Redesigning a nanobody against a Gemmobacter DUF6455 protein

The surface this nanobody covers on its target, a DUF6455 domain-containing protein from Gemmobacter, takes in the amino-terminal tail, two helical stretches and the loop between them. It mixes nonpolar side chains with acidic and basic ones.

Target sequence: MLANPRTQAHIQLMTRMARVVGADLDHLGDAEWSVALERCCACANPGSCEDWLDDNSDGAPQPPRFCPNRKLMTAAAG

Starting nanobody: QVQLVESGGSLVQPGGSLRLSCAASGRTFDLIYMGWFRQAPGKEREFVAAINLSGGRINYADSAKGRFTLSRDNTKNTVYLQMNSLKPDDTAVYYCAASEYYIRPGDGGFWQYWGQGTQVTVSS

Structure prediction before any mutation:
């Protein structure tokens, strides 16, 4: 399965979010990672996500409330 | 932009050993994973092993467990695949891969950077 450009863009945003909040996504199993990517790809707010990441590049305690992976990222940061 | 260069592929007899190397150069600071895939003639490319460069966690395919060891030197830029007890079924082109992103390591379609490959042939 080859990732298309839209999917690649969301993988990039998901990795950026993990870096900003200090989450380690390496521990996700394949199914958990796939669900997280599906959530990110279905997100209605990718432009707001990019803006938030730019504004919080120095770090944040958790993702913005609109992020569909907020709980997953917060748990993986702990 | 990252470039990957594999080396060490050779002809060996069954039961033999071989060590493959992969050196990464370029903008390597943000790499999260480096790993190995292989492809035998007429077969799909398959995952062999991957290492998380920050924490050192290693994942092996079932076919590699117990016989192959993935390691890195003291820098983040070079990984090694030590292959022991080689069998004819291990004959393949071995490809180094790397990613700046969190991905499913076992799925080659998500990996970002690829080397040109190094041939391993196990034959009597």

Residues are numbered sequentially along each chain, not by an antibody scheme. Every structure here, like every gain, loss or tie, is a computed estimate rather than a measurement.

At the start, the binder's CDR1 and CDR2 loops meet target Asp26, CDR1 and CDR3 meet target Arg19, and CDR3 also spreads over target Ile11, Thr15 and Trp33. Each step makes substitutions in the incumbent, the best design so far.

1. How does p.Ile32Ala, which shortens a CDR1 side chain that only grazes target Thr15 and Arg19, alter the interaction? The predicted interaction is greatly diminished, and the starting design stays. The variant cannot be placed reliably on the target. Such light contacts do not explain the loss; perhaps the isoleucine helps hold the binder's loops in shape.

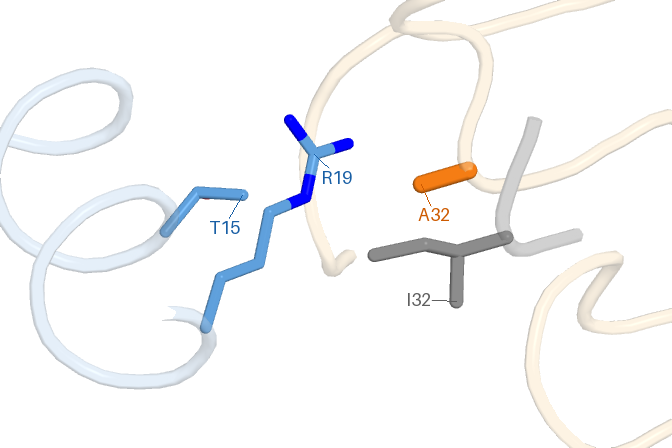
The p.Ile32Ala substitution, with the old side chain in gray, the new one in orange, and target Thr15 and Arg19 in blue. Dashes in these pictures mark polar contacts in a single prediction; only those that persist from model to model count as bonds in the text.

2. In CDR3, binder Ile103 brushes target Ile11 and Trp33, while binder Gly109 skims target Met1, Leu2 and Ala3. Do p.Ile103Leu and p.Gly109Glu make a weaker or stronger partner? Stronger, the prediction says, and both are carried forward. The new residues make only faint contact, Leu103 with target Trp33 and Glu109 with the same tail plus target Gln8. Nearby, binder Arg104 trades its hydrogen bond to target Ser34 for one to the target Leu28 backbone and a salt bridge with target Asp30. That shift may help, but neither substitution can be credited alone.

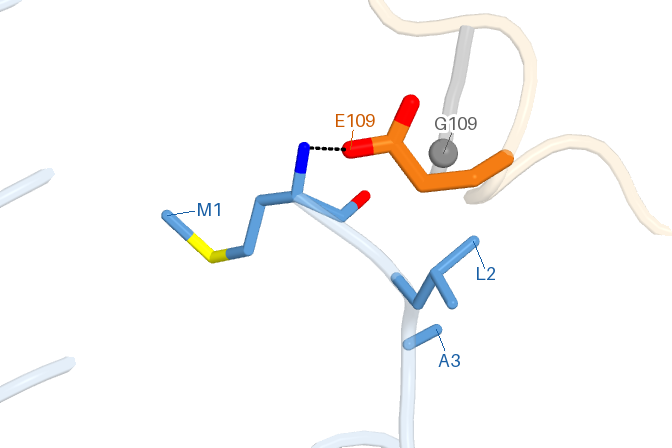
The p.Gly109Glu substitution beside target Met1, Leu2 and Ala3.

3. Binder Arg57, in CDR2, forms a salt bridge with target Asp26, as binder Arg104, in CDR3, does with target Asp30. Where does a variant with p.Arg57Ser and p.Arg104His land relative to the incumbent? Far below it in the predictions, so it is dropped. Ser57 and His104 hydrogen-bond to the same aspartates, and His104 still rests against target Trp33. Largely neutral side chains probably cannot replace positive charge beside this acidic stretch.

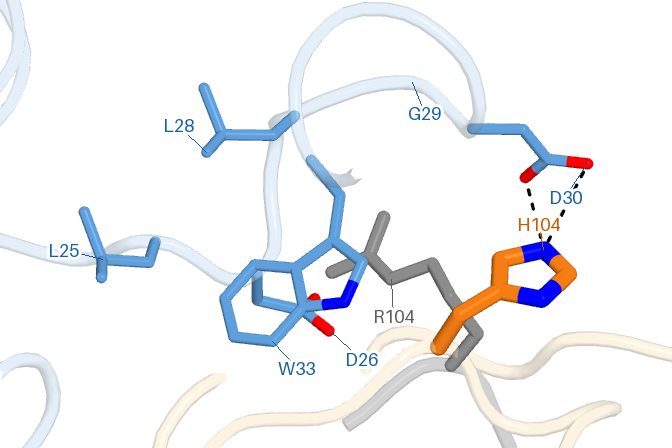
The p.Arg104His substitution among target Asp26, Leu28, Asp30 and Trp33.

4. Binder Asp30, in CDR1, holds target Arg19 through its backbone. Binder Tyr102, in CDR3, makes a backbone hydrogen bond to target Thr15 and nestles among target Ala18, Asp24, Leu25, Asp26 and Trp33. How do p.Asp30Tyr and p.Tyr102Glu alter the interaction? It is predicted to weaken sharply, and no dependable arrangement emerges. A glutamate would lose the ring's packing and bring negative charge near the target's aspartates, though either substitution could be responsible.

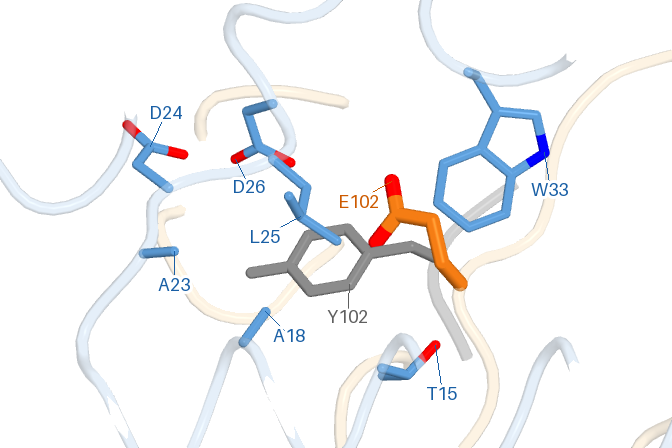
The p.Tyr102Glu substitution among target Thr15, Asp24, Leu25, Asp26 and Trp33.

5. Is the binder a weaker or stronger partner with p.Tyr102Asp and p.Arg104Ala, which remove the ring beside target Leu25 and the salt bridge to target Asp30? Much weaker, as modelled, and the incumbent stands. The new contacts are too uncertain to read. Both side chains shrink and CDR3 becomes more negative, which likely suits the target's acidic loop poorly.

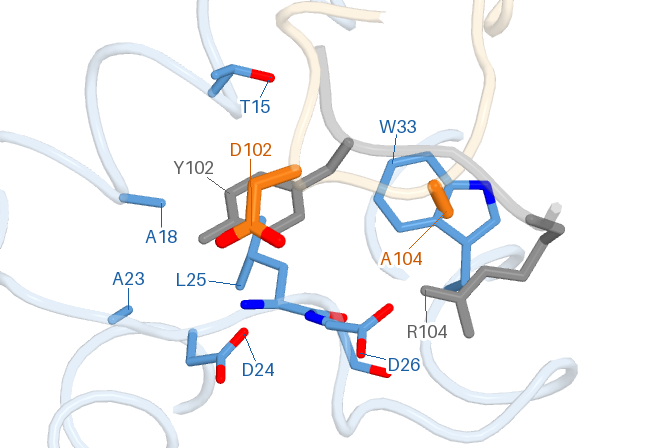
The p.Tyr102Asp and p.Arg104Ala variant laid onto the earlier design's pose, near target Thr15, Leu25, Asp26 and Trp33.

6. Binder Arg57 and Tyr102 both touch target Asp26, one by charge and the other by packing. Where do p.Arg57Leu and p.Tyr102Trp put the design? Far below the incumbent, by computation, and without a credible position on the target. Leucine cannot form the salt bridge, and tryptophan may be too bulky for the tyrosine's site, but this step cannot separate the two effects.

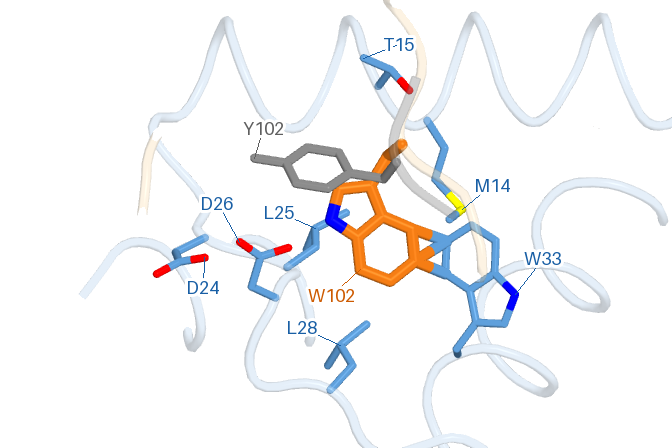
The p.Tyr102Trp substitution near target Met14, Thr15, Leu25, Asp26 and Trp33.

7. How does p.Tyr101Asn, which replaces a CDR3 ring lying along target Ile11, Gln12 and Thr15, alter the interaction? The predicted interaction is enhanced, and Asn101 joins the incumbent. It packs only against target Ile11, so the contacts do not explain the gain. One possibility is that asparagine lets the rest of CDR3 settle more comfortably.

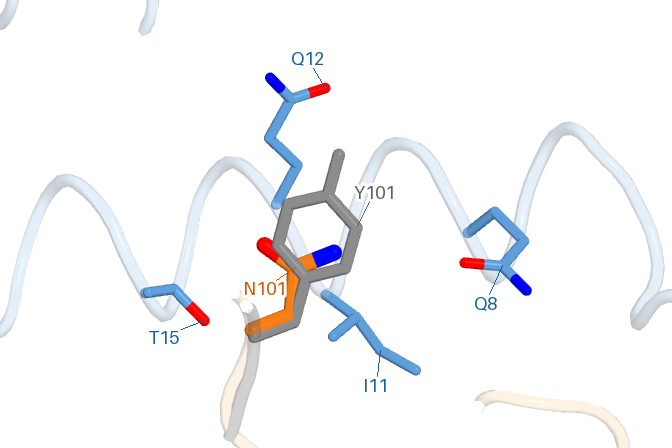
The p.Tyr101Asn substitution beside target Gln8, Ile11, Gln12 and Thr15.

8. Binder Tyr102 sits between target Thr15 and the acidic loop, and binder Phe110, also in CDR3, covers target Ala3, Thr7 and Ile11. Do p.Tyr102Gln and p.Phe110Leu give a weaker or stronger partner? A far weaker one is predicted, with no trustworthy geometry, and neither is kept. Removing both rings plausibly leaves nonpolar target surface poorly covered.

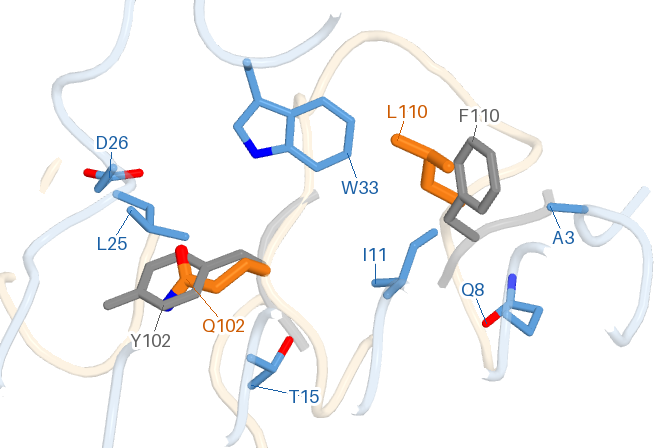
The p.Tyr102Gln and p.Phe110Leu substitutions with target Ala3, Ile11, Thr15, Leu25 and Trp33.

9. Binder Asp30 and Glu100, in CDR1 and CDR3, both hydrogen-bond to target Arg19 through their backbones. Where does a variant with p.Asp30Glu and p.Glu100Ala land? Its computed standing is far below the incumbent's, and its placement is unresolved. Backbone bonds could survive either substitution, so the cause may be an altered loop shape or reduced negative charge near the arginine.

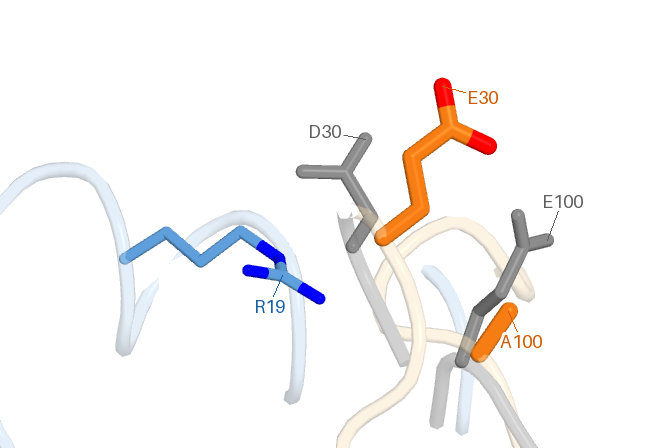
The p.Asp30Glu and p.Glu100Ala variant laid onto the earlier design's pose, beside target Arg19.

10. Binder Arg104 now reaches the backbones of target Leu25 and Leu28 as well as target Asp30 and Trp33, while binder Glu109 lies against target Ala3 and shares a backbone hydrogen bond with it. How do p.Arg104Gly and p.Glu109Gly alter the interaction? It is heavily diminished in the model, and both are discarded. Gly109 keeps the backbone bond, but Gly104 merely skims target Trp33. Binder Pro105 gains contact with target Asp30 and Trp33, yet presumably cannot stand in for the arginine's polar bonds.

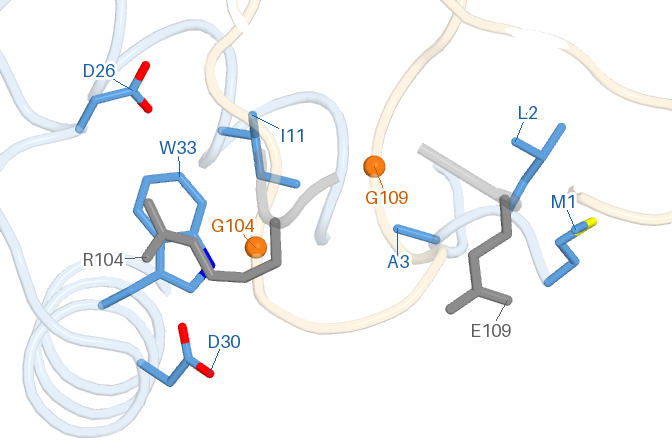
The p.Arg104Gly and p.Glu109Gly substitutions with target Leu2, Ala3, Asp30 and Trp33.

11. Binder Asp30 leans on target Arg19 besides bonding to it through the backbone. Is the p.Asp30Ala variant a weaker or stronger partner? Apparently neither: the predictions are about level, and the incumbent remains. Ala30 loses the packing but keeps the hydrogen bond, which suggests that the acidic side chain is dispensable here.

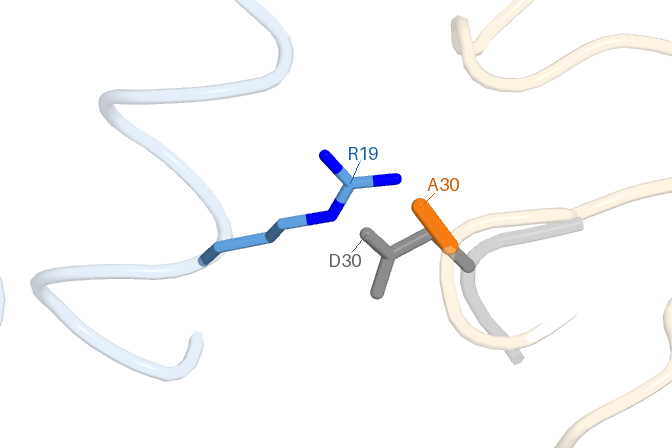
The p.Asp30Ala substitution next to target Arg19.

12. Binder Tyr33, in CDR1, presses against target Asp26 and hydrogen-bonds to it, while binder Asn101 touches target Ile11. Where do p.Tyr33Lys and p.Asn101His leave the design? Far beneath the incumbent in the predictions, with no settled fit. Lysine might seem a good match for an aspartate, but its flexible chain may not replace a ring that holds a hydroxyl in position. The histidine could also contribute.

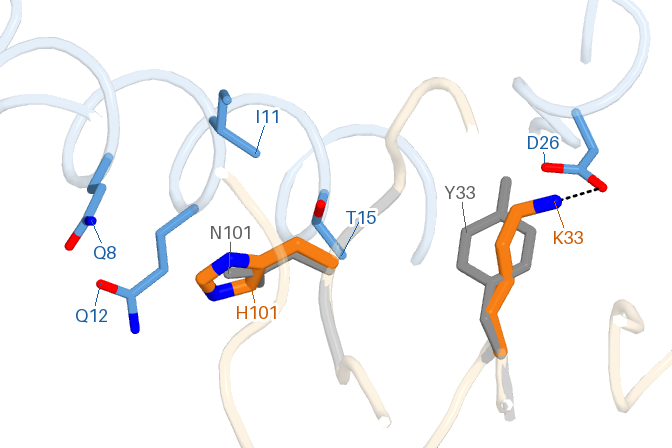
The p.Tyr33Lys and p.Asn101His substitutions with target Ile11, Gln12, Thr15 and Asp26.

13. How do p.Ile32Val, at the light contact with target Thr15 and Arg19, and p.Asn101Val, against target Ile11, alter the interaction? The modelled interaction is diminished, and the variant is set aside. Val32 keeps its glancing contacts and Val101 adds target Gln12, but binder Arg57 loses its salt bridge with target Asp26. That indirect loss may outweigh the extra packing.

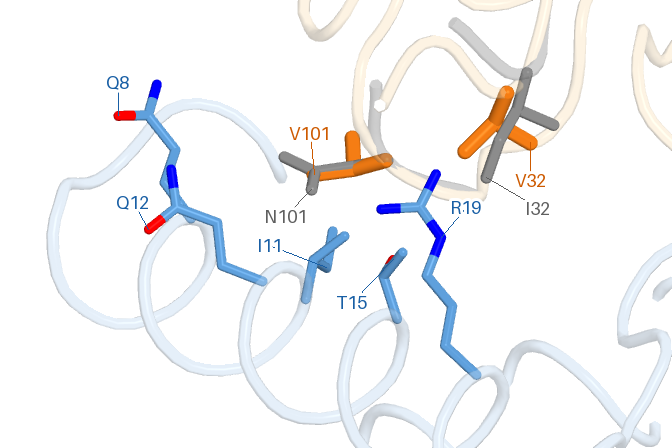
The p.Ile32Val and p.Asn101Val substitutions with target Ile11, Gln12, Thr15 and Arg19.

14. Does a weaker or stronger partner result from p.Tyr102Arg and p.Phe110Trp, which replace the rings on target Leu25 and Ile11, respectively? A much weaker one, by prediction, so nothing carries forward. No convincing complex is found. Arginine could complement the nearby acids, so shape may matter more than charge at position 102, unless the larger ring at 110 is to blame.

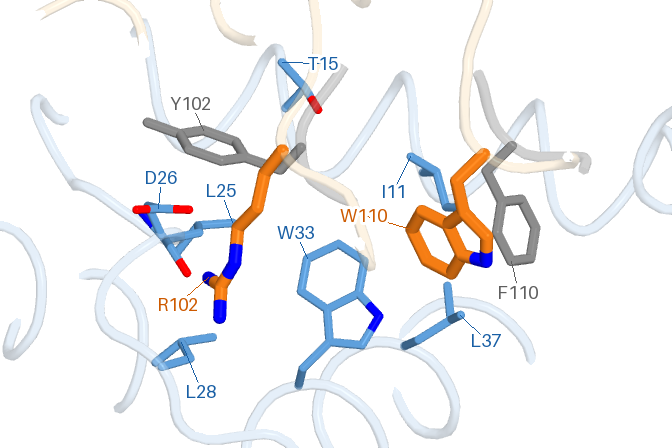
The p.Tyr102Arg and p.Phe110Trp variant laid onto the earlier design's pose, near target Ile11, Thr15, Leu25 and Trp33.

15. Binder Asn101 rests on target Ile11, and binder Arg104 pairs with target Asp30. Where does a variant with p.Asn101Asp and p.Arg104Pro land? Far below the incumbent, as computed. Asp101 touches target Ile11 and Gln12, and Pro104 retains packing against target Trp33 but none of the arginine's polar bonds. Losing those bonds while making CDR3 more negative is a likely cause, and proline may also constrain the loop.

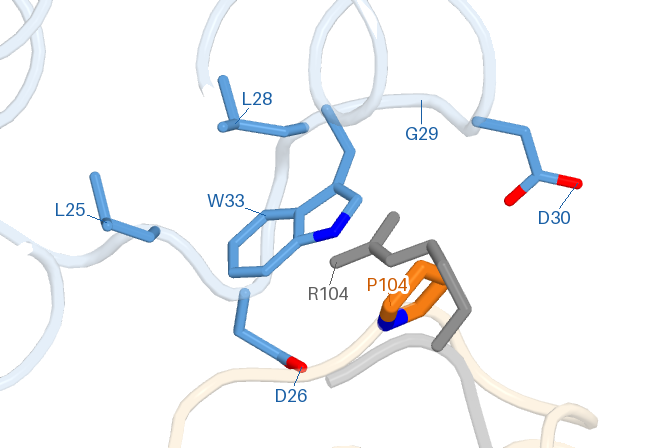
The p.Arg104Pro substitution among target Leu25, Leu28, Asp30 and Trp33.

16. How does p.Arg104Asp alone, reversing the charge that faces target Asp30 and the backbones of target Leu25 and Leu28, alter the interaction? The predicted interaction falls steeply, and the arginine stays. The variant has no reliable footing, probably because aspartate is short and repelled by the target's acids. This single substitution ties a large loss to position 104 itself.

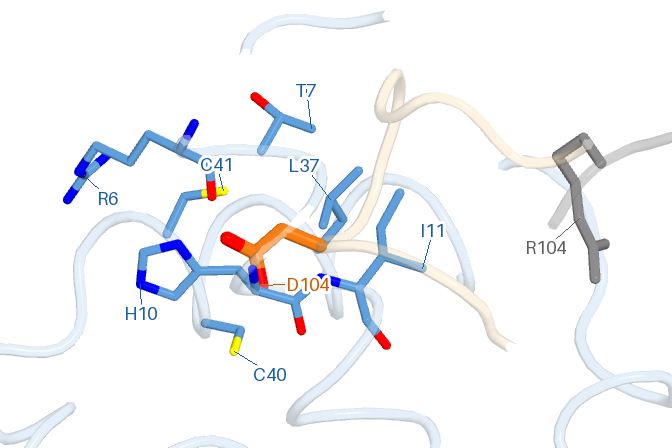
The p.Arg104Asp variant laid onto the earlier design's pose, with target Arg6, Thr7, His10, Ile11 and Leu37.

17. Is the p.Tyr102Asn variant, which changes only the residue tucked among target Thr15, Ala18, Leu25 and Trp33, a weaker or stronger partner? Far weaker, the modelling suggests, and the tyrosine is retained. Where the variant sits is unclear. Asparagine offers the same backbone for hydrogen bonding, so the missing ingredient is probably the tyrosine's close fit.

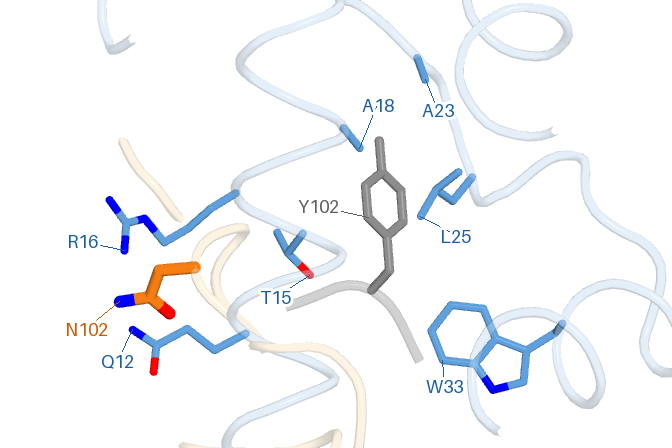
The p.Tyr102Asn variant laid onto the earlier design's pose, near target Thr15, Ala18, Leu25 and Trp33.

18. Where does the design land with p.Arg104Leu, at the salt bridge to target Asp30, and p.Phe110Asp, over target Ala3, Thr7 and Ile11? It is predicted to fall far below the incumbent, and its contacts cannot be assigned. Either mismatch could account for this: a nonpolar side chain where charge was used, or a charged one on a mostly nonpolar patch.

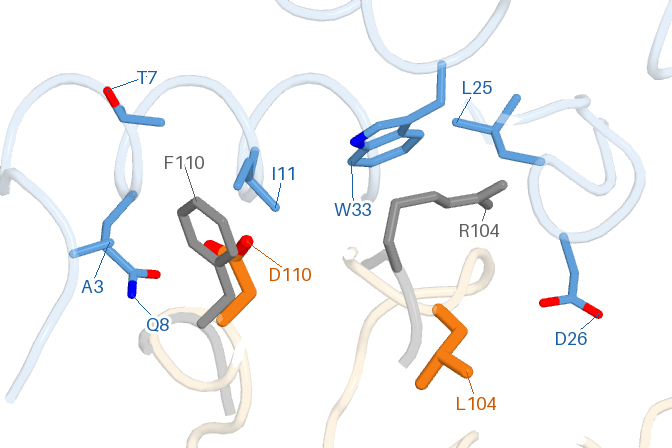
The p.Arg104Leu and p.Phe110Asp variant laid onto the earlier design's pose, with target Ala3, Thr7, Ile11, Asp26 and Trp33.

19. In CDR3, binder Leu103 just reaches target Trp33, and binder Pro105 makes no lasting target contact. How do p.Leu103Ile and p.Pro105Leu alter the interaction? The computed interaction is enhanced, and both enter the incumbent. The restored Ile103 packs against target Trp33, while Leu105 finds no consistent partner. Binder Asn101 extends to target Gln12 and Thr15, and binder Tyr102 exchanges packing on target Trp33 for a backbone hydrogen bond to it, although binder Arg104 loses its bonds to the target backbone. The pair may reseat the loop, but their separate shares are unknown.

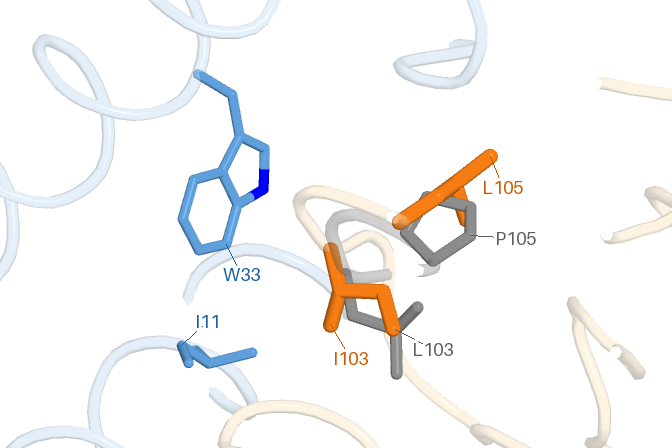
The p.Leu103Ile and p.Pro105Leu substitutions with target Ile11 and Trp33.

This incumbent is the best design overall, predicted to be far better than the start and modelled with a confident interface. It carries p.Tyr101Asn, p.Pro105Leu and p.Gly109Glu, with position 103 back to isoleucine.

Final nanobody: QVQLVESGGSLVQPGGSLRLSCAASGRTFDLIYMGWFRQAPGKEREFVAAINLSGGRINYADSAKGRFTLSRDNTKNTVYLQMNSLKPDDTAVYYCAASENYIRLGDGEFWQYWGQGTQVTVSS

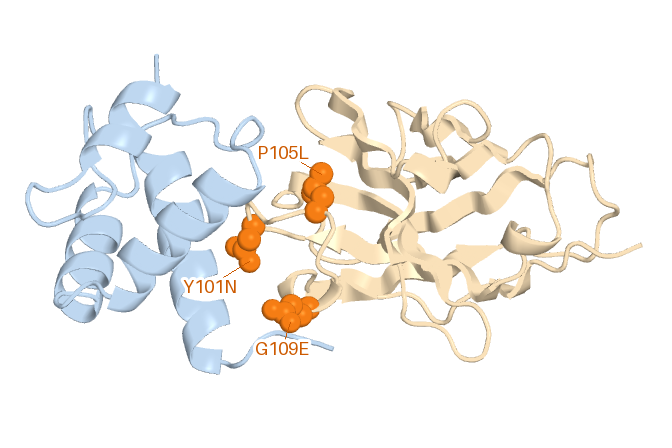
The whole final complex, with the target in pale blue, the binder in pale orange and the side chains that differ from the start as orange spheres.

What, then, does this target want? The predictions favor tyrosine at binder position 102, fitted between the target's helix and acidic loop, and arginine at 104, beside target Asp30 and Trp33. Every variant that replaces either fares far worse. They also favor keeping binder Tyr33 and Arg57 around target Asp26, Glu100 by target Arg19, and Phe110 over target Ala3 and Ile11, although that evidence comes from paired substitutions. Binder Asn52 bonds to target Asp26 too, but is never varied.

Around this core, the predictions prefer isoleucine at binder position 32 despite its modest contacts, and asparagine over tyrosine at 101, while position 30 tolerates alanine. Binder Ile103 with Leu105 is favored as a pair, and Glu109, along the target's tail, also arrives in a favorable pair. The changes to avoid are removing positive charge from opposite the target's aspartates, putting acids at binder positions 102, 104 or 110, and trimming a side chain merely because it seems to touch so little.